Substitutions in a minibinder against a death-on-curing family toxin

The target was a type II toxin-antitoxin system death-on-curing family toxin from Verrucomicrobiota, or possibly one domain of it: MEPLFLTLEQVLRVHRESLQRHGGSPGIRDEGMLRSAVDQPLNHFFYGAADLFGIAAACAYHIAQAQAFRDGNKRTTIVAALTFLEQNGVATRRSTARLYEAMAGIAERRLNKADLAAVLREVFSR

The starting binder had 63 residues: QDFSEEQEDVEHYLIRLTVLYVAVEKRKKKSDGDDDDDLDKELKKLKKAMKKAKAERAKLKAR

In silico complex, binder last:
Amino acid sequence: MEPLFLTLEQVLRVHRESLQRHGGSPGIRDEGMLRSAVDQPLNHFFYGAADLFGIAAACAYHIAQAQAFRDGNKRTTIVAALTFLEQNGVATRRSTARLYEAMAGIAERRLNKADLAAVLREVFSR
Amino acid sequence: QDFSEEQEDVEHYLIRLTVLYVAVEKRKKKSDGDDDDDLDKELKKLKKAMKKAKAERAKLKAR
């Protein structure tokens, strides 16, 4: 069955909701980079044979790398990836501390996209 | 404003549920009626999850 992918509109709503709850300045620095990042999970599914966790990792990795928002990039990234998982039937109501640690590892180049998929699989698989 | 780790997790979950609720509402508006029962069931599940999560948030704030 083909996954339900995130749309740009959904990612923008995640960002807007995050700002409403946590504060920060609105604004998109580079909409083109954001759109490209949101489209990357499609490539991982069609050309990379990724499972749901691989697709979610691609989403998180590319949105984080795009740094497309003025504020709230990390929170938007994490919540978007989990929204993808929840939309596709994976329960996400669990501690996200391991995911925040993994995202720091991505930023510091200690983890790659496959490592992030493994973390997501470990934390959120049934 | 700083949240505890538990408060942060609940807020993020509420964001996810809100985004999904809006998406299902949009699909229902574009539907010609064939999927209405399934979409209504999904909306009910999301509303119930949101209500439960809001109650959890209130308990965490009261600590």
């Amino acid at each position: 069955m083909e996954p339900l992918f995130l749309t740009l509109e959904q990612v923008l709503r995640v960002h807007r909701e995050s700002l409403q709850r946590h504060g920060g300045s609105p604004g998109i620095r580079d909409e083109g980079m954001l759109r490209s990042a949101v489209d990357q999970p499609l490539n991982h599914f069609f050309y990379g044979a990724a499972d749901l966790f691989g697709i979610a990792a691609a989403c998180a990795y590319h949105i984080a790398q795009a740094q497309a928002f003025r504020d709230g990039n990390k929170r938007t990234t994490i919540v978007a990836a989990l929204t993808f998982l929840e939309q596709n039937g994976v329960a996400t109501r669990r501690s996200t501390a391991r995911l925040y640690e993994a995202m720091a590892g991505i930023a510091e180049r200690r983890l790659n996209k496959a490592d992030l998929a493994a973390v997501l699989r470990e934390v959120f698989s049934r | 404003q700083d949240f505890s780790e538990e408060q942060e997790d609940v807020e993020h979950y509420l964001i996810r549920l809100t985004v999904l609720y809006v998406a299902v509402e949009k699909r229902k508006k574009k539907s010609d009626g064939d999927d209405d029962d399934d979409l209504d069931k999904e909306l009910k599940k999301l509303k119930k999850a949101m209500k439960k999560a809001k109650a959890e948030r209130a308990k965490l704030k009261a600590r």

The site was mostly helical. Target V14, V79, L82 and T83 formed a largely nonpolar floor, bordered by charged residues including R13, E17, R21, R75 and E86, and by a loop from T92 to T96. The binder laid its first helix along this surface, while its second helix approached target R93 and R21. Nothing was measured in a laboratory: the structures were predicted, and each effect was judged by the model's score for the interface. Each design was made from the baseline, the best sequence up to that point, and compared with it.

1. Y13L and L20P, both in the first helix, scored far below the starting design. Binder Y13 had rested against target R93, and L20 against target T83, E86 and Q87, but the variant could not be placed reliably. Proline lacks the amide hydrogen a helix needs, making it the likelier culprit, although the loss of the tyrosine may have contributed.

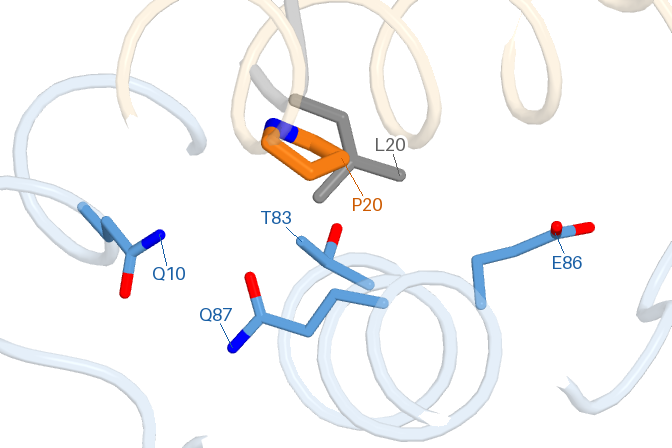
L20P beside target Q10, T83, E86 and Q87, with the old side chain gray, the new one orange and target residues blue. Here and below, any dashes link polar atoms that lie close in one sampled model; the text goes by what most predictions agree on, which may be fewer bonds.

2. E11K and V22R, in the same helix, were predicted to weaken binding. Binder E11 had formed a salt bridge with target R21, whereas the lysine lay against target H22. Arginine at position 22 still touched target R13, as valine had, but brought like charges together. Both substitutions added positive charge beside target arginines, which probably outweighed a new hydrogen bond from binder H12 to target Y100.

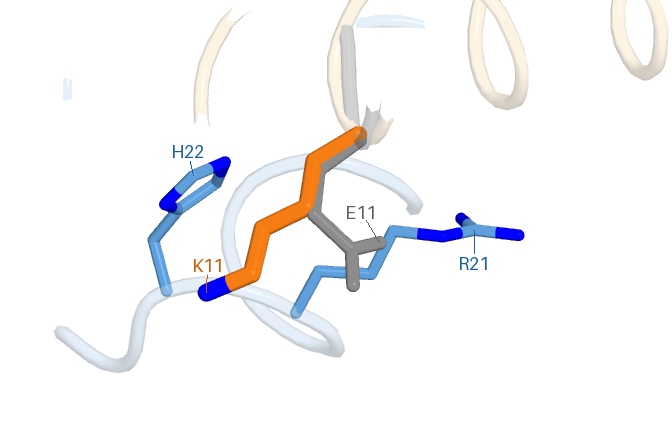
E11K with target R21 and H22.

3. With I15L and L20Y, the modelled interaction got weaker. Binder I15, midway along the first helix, had fitted among target V14, E17, S18, R21 and V79, and leucine lost touch with V14 and R21. Tyrosine at position 20 kept target Q87 but gave up T83 and E86. Despite contacts gained elsewhere, the result suggested that side-chain shape mattered at one or both positions.

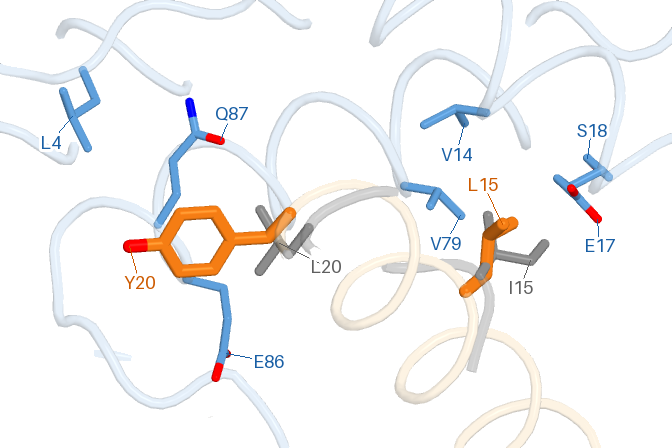
I15L and L20Y among target V14, E17, S18, V79, E86 and Q87.

4. V19Q and K26H gave a design far inferior by the score. Binder V19 had nestled against target Q10, R13 and V14, and K26, further along the helix, had paired with target E9. The model found no dependable arrangement for the variant. Burying a polar amide in place of valine and removing a full positive charge were both plausible costs.

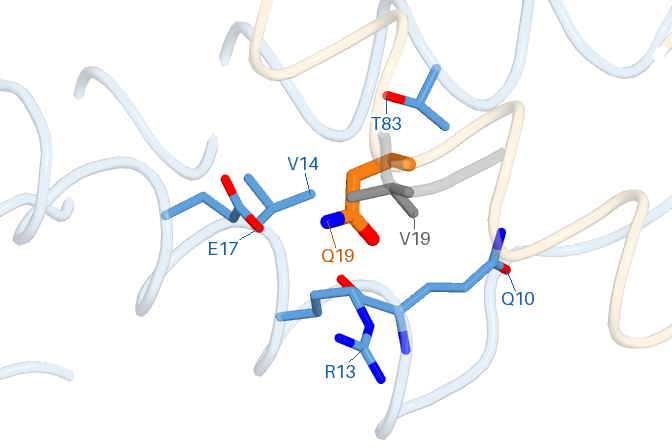
V19Q near target Q10, R13, V14, E17 and T83.

5. Pairing V19K with E56Y, in the second helix, was predicted to diminish binding sharply. The binder's position became uncertain, so only the old contacts offered an explanation. Lysine would have put a positive charge next to target R13 and the nonpolar V14, while tyrosine could not replace the salt bridge from binder E56 to target R93.

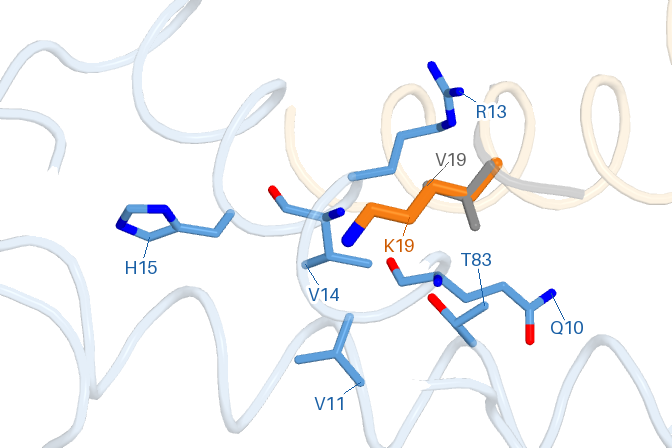
V19K laid onto the earlier design's pose, with target Q10, R13, V14 and T83.

6. I15E with V19P scored far below the baseline, and no trustworthy complex emerged. These binder positions lay a helical turn apart and together had covered target V14. A carboxylate in that hydrophobic patch would be costly to strip of water, and proline could have distorted the helix; either might have sufficed.

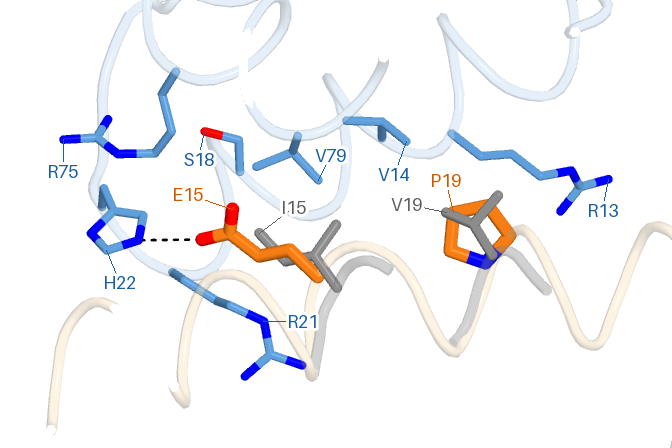
I15E and V19P facing target R13, V14, S18, R21 and V79.

7. V19M and E56L made the modelled interaction much weaker, again leaving the binding mode unresolved. Methionine preserved the nonpolar character of binder V19, but may have been too long for the space by target Q10, R13 and V14. As in design 5, however, the partner for target R93 at binder position 56 was also removed, so size alone could not be blamed.

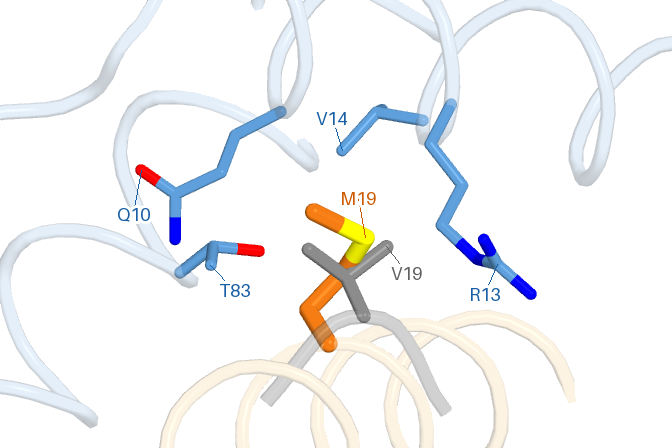
V19M against target Q10, R13, V14 and T83.

8. E11Q and R16Y were predicted to weaken binding greatly. Binder R16 had stretched across target V79, L82 and T83 to hydrogen bond with the side chain and backbone of T92. Tyrosine bonded to target E86 and T92, but lost V79 and the backbone bond. Glutamine at position 11 stayed beside target R21 without the salt bridge. The new hydrogen bonds, here and elsewhere, apparently could not make up for arginine's reach, glutamate's charge, or both.

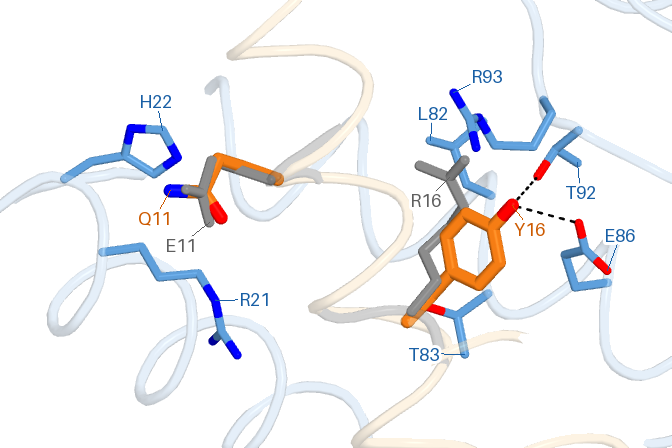
R16Y and E11Q with target R21, H22, L82, T83, E86 and T92.

9. F3L and E8V, near the start of the first helix, scored about level with the baseline and were not kept. Neither residue at binder position 3 made lasting contact with the target. Valine removed the salt bridge from binder E8 to target R75, and binder H12 also lost its hydrogen bond to that arginine. These polar links therefore seemed to contribute little on balance.

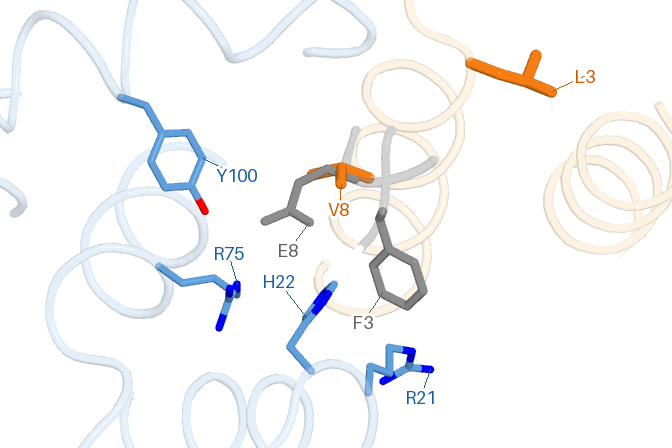
E8V and F3L, shown with target R21, H22, R75 and Y100.

10. The design carrying T18K and L20T was inferior by the score. Binder T18 had only grazed target E17 and R21, and lysine settled against E17. Threonine at position 20 retained target Q87 but no longer reached T83 or E86. Tyrosine had lost the same contacts in design 3, suggesting that this position needed an aliphatic side chain of about leucine's size.

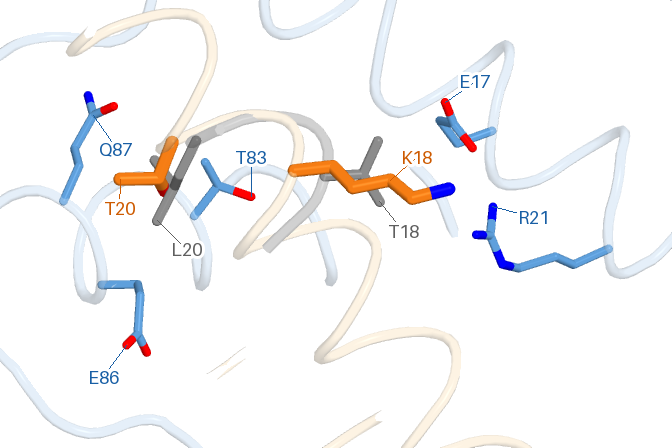
L20T and T18K alongside target E17, R21, T83, E86 and Q87.

11. H12N and T18N were predicted to strengthen binding, and this design became the baseline. Binder H12 had lain against target R75, V79 and Y100, with a hydrogen bond to R75. The smaller asparagine stayed against R75 and V79 and bonded to target H22 instead, while binder N18 bonded to target E17. Nearby, binder E8 gained a hydrogen bond to target Y100, and binder D9 one to the backbone of target T96. This end of the helix may have seated better, but neither substitution was tested alone.

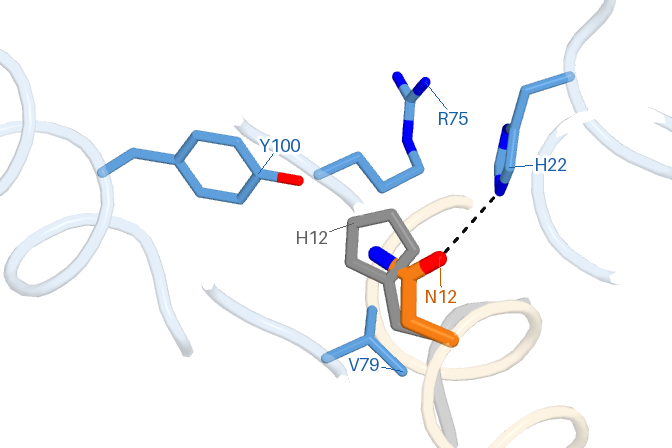
H12N amid target H22, R75, V79 and Y100.

12. R16H and L20M scored far below the new baseline. Histidine hydrogen bonded to target T83 and touched E86, but lost target V79, L82 and T92. Methionine held target E86 and Q87 without T83, and the bond from binder N12 to target H22 disappeared. Together with design 8, this suggested that a ring could not copy arginine's route across the floor to the loop backbone.

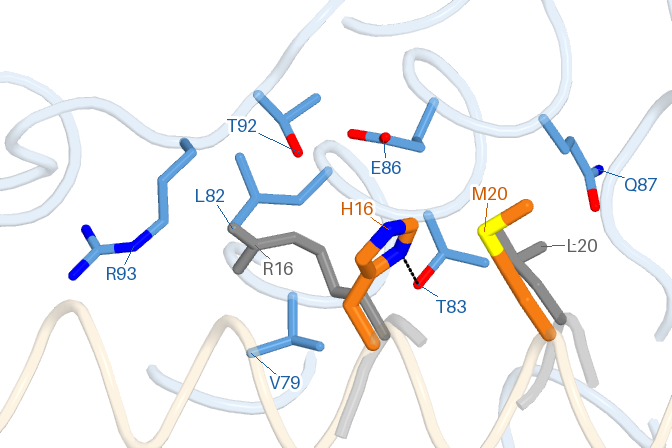
R16H and L20M with target V79, L82, T83, E86, Q87 and T92.

13. After Y13D and I15K, the modelled interaction was far weaker, and the binder had no reliable placement. Aspartate might have paired with target R93, but it removed the broad ring that had lain against that residue. Lysine at position 15 would have carried a charge between target V79 and R21. Charges of either sign at this binder position had now accompanied large losses, consistent with a need for a nonpolar residue.

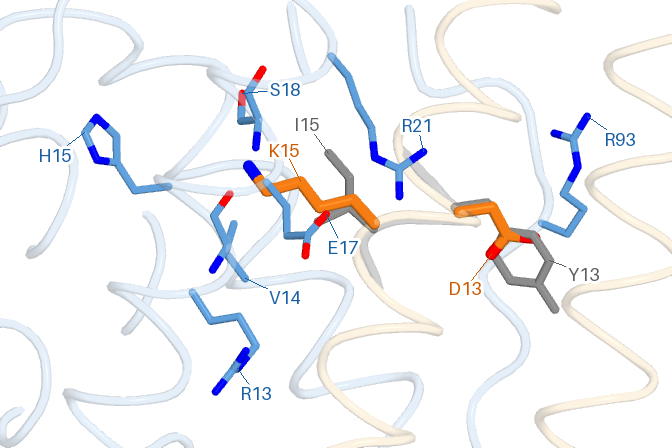
I15K and Y13D laid onto the earlier design's pose, near target V14, E17, S18, R21 and R93.

14. E5L and E11M were predicted to diminish binding. Leucine turned the glancing approach of binder E5 to target A97 into a proper contact. Methionine lay along target R21 but could not form the salt bridge that binder E11 had made. The added nonpolar contact apparently did not repay the loss of that charge pair.

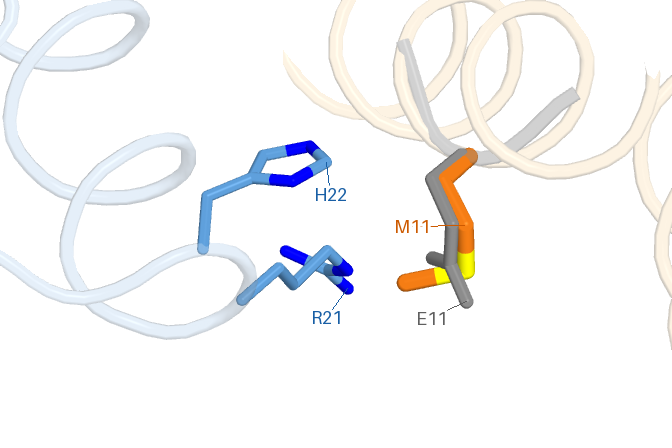
E11M next to target R21 and H22.

15. V19L, combined with R57K in the second helix, scored below the baseline. Binder V19 now touched target T83 as well as Q10, R13 and V14, and leucine lost T83. Binder L20 also left T83, and binder V22 left target R13, as though the larger residue had nudged the helix outward. Lysine at position 57 preserved the like charge near target R21, making position 19 the more plausible cause.

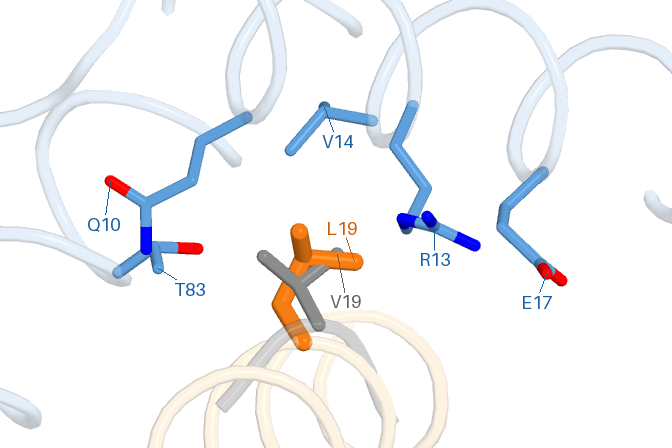
V19L among target Q10, R13, V14, E17 and T83.

16. N18S and L20I gave a design superior by the score, and both were carried forward with H12N. Serine gave up the hydrogen bond to target E17 and merely brushed it, so that bond was evidently dispensable. Isoleucine met target T83, E86 and Q87 just as leucine had. The contacts did not explain the gain; a closer fit of the β-branched side chain was only a possibility.

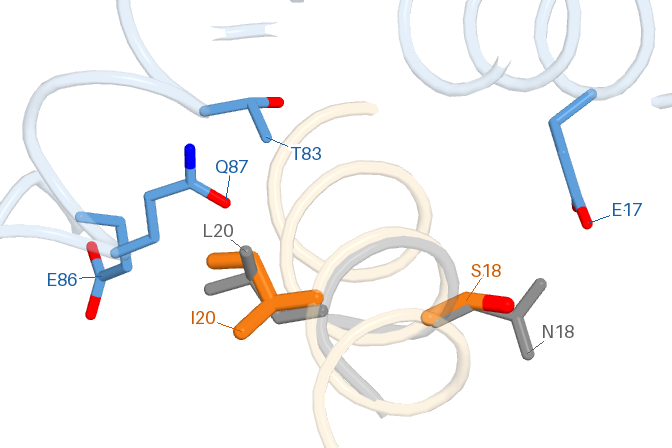
L20I and N18S beside target E17, T83, E86 and Q87.

17. With D9S and E11V, the modelled interaction got weaker than in the updated baseline. Binder D9 had hydrogen bonded to the side chain and backbone of target T96, whereas serine bonded to target R93 instead. Valine touched target R21 and H22 but offered no counter-charge, and binder N12 drew away from target R75. Losing either the hold on T96 or the salt bridge to R21 could have accounted for the decline.

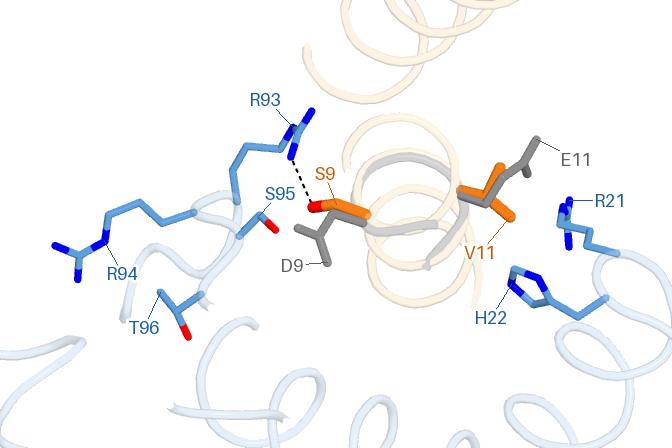
D9S and E11V with target R21, H22 and R93 to T96.

18. E8M and K26R left predicted binding essentially unchanged, and the baseline stood. Methionine lay against target Y100, replacing binder E8's hydrogen bond to that residue and its salt bridge with target R75. Arginine at position 26 behaved like lysine, pairing with target E9 while remaining near the like charge of target R13. As in design 9, the glutamate at binder position 8 appeared replaceable.

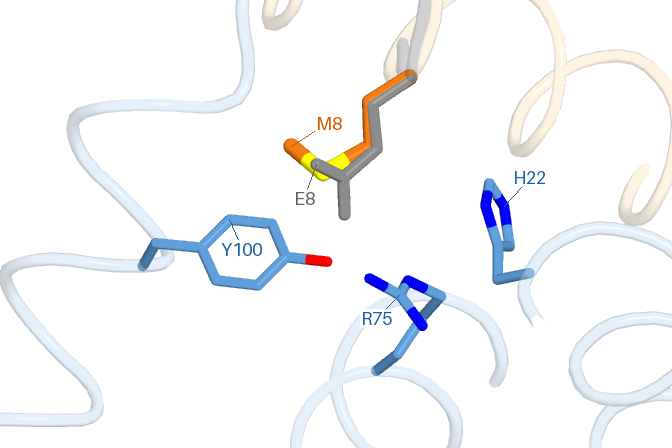
E8M near target H22, R75 and Y100.

The best overall was design 16, which carried H12N, T18S and L20I relative to the start, scored far above it and had a confidently predicted interface: QDFSEEQEDVENYLIRLSVIYVAVEKRKKKSDGDDDDDLDKELKKLKKAMKKAKAERAKLKAR

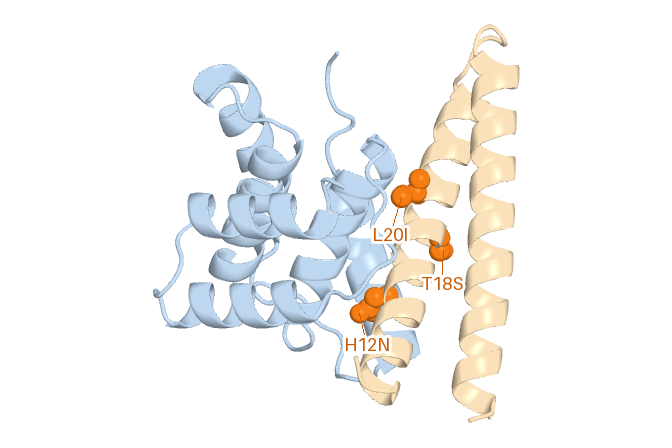
The whole final complex, with the target pale blue, the binder pale orange and the side chains that differ from the start as orange spheres.

Because substitutions came in pairs, the preferences at individual positions remained inferences. The predictions favored a continuous first helix presenting compact, branched aliphatic residues: binder I15 toward target S18 and V79, V19 toward target V14, and I20 toward target T83, E86 and Q87. Around that core they favored binder R16 reaching the backbone of target T92, E11 countering target R21, and probably D9 holding target T96. Small polar residues suited binder positions 12 and 18, while positions 3 and 8 tolerated nonpolar replacements and position 26 accepted lysine or arginine. Binder Y13 and E56, both engaging target R93, were changed only alongside core residues, so their importance stayed uncertain. The predictions argued against proline in the binding helix, charge at position 15, polar or larger residues at 19, rings at 16, side chains at 20 that let go of target T83, and removal of the negative charge facing target R21.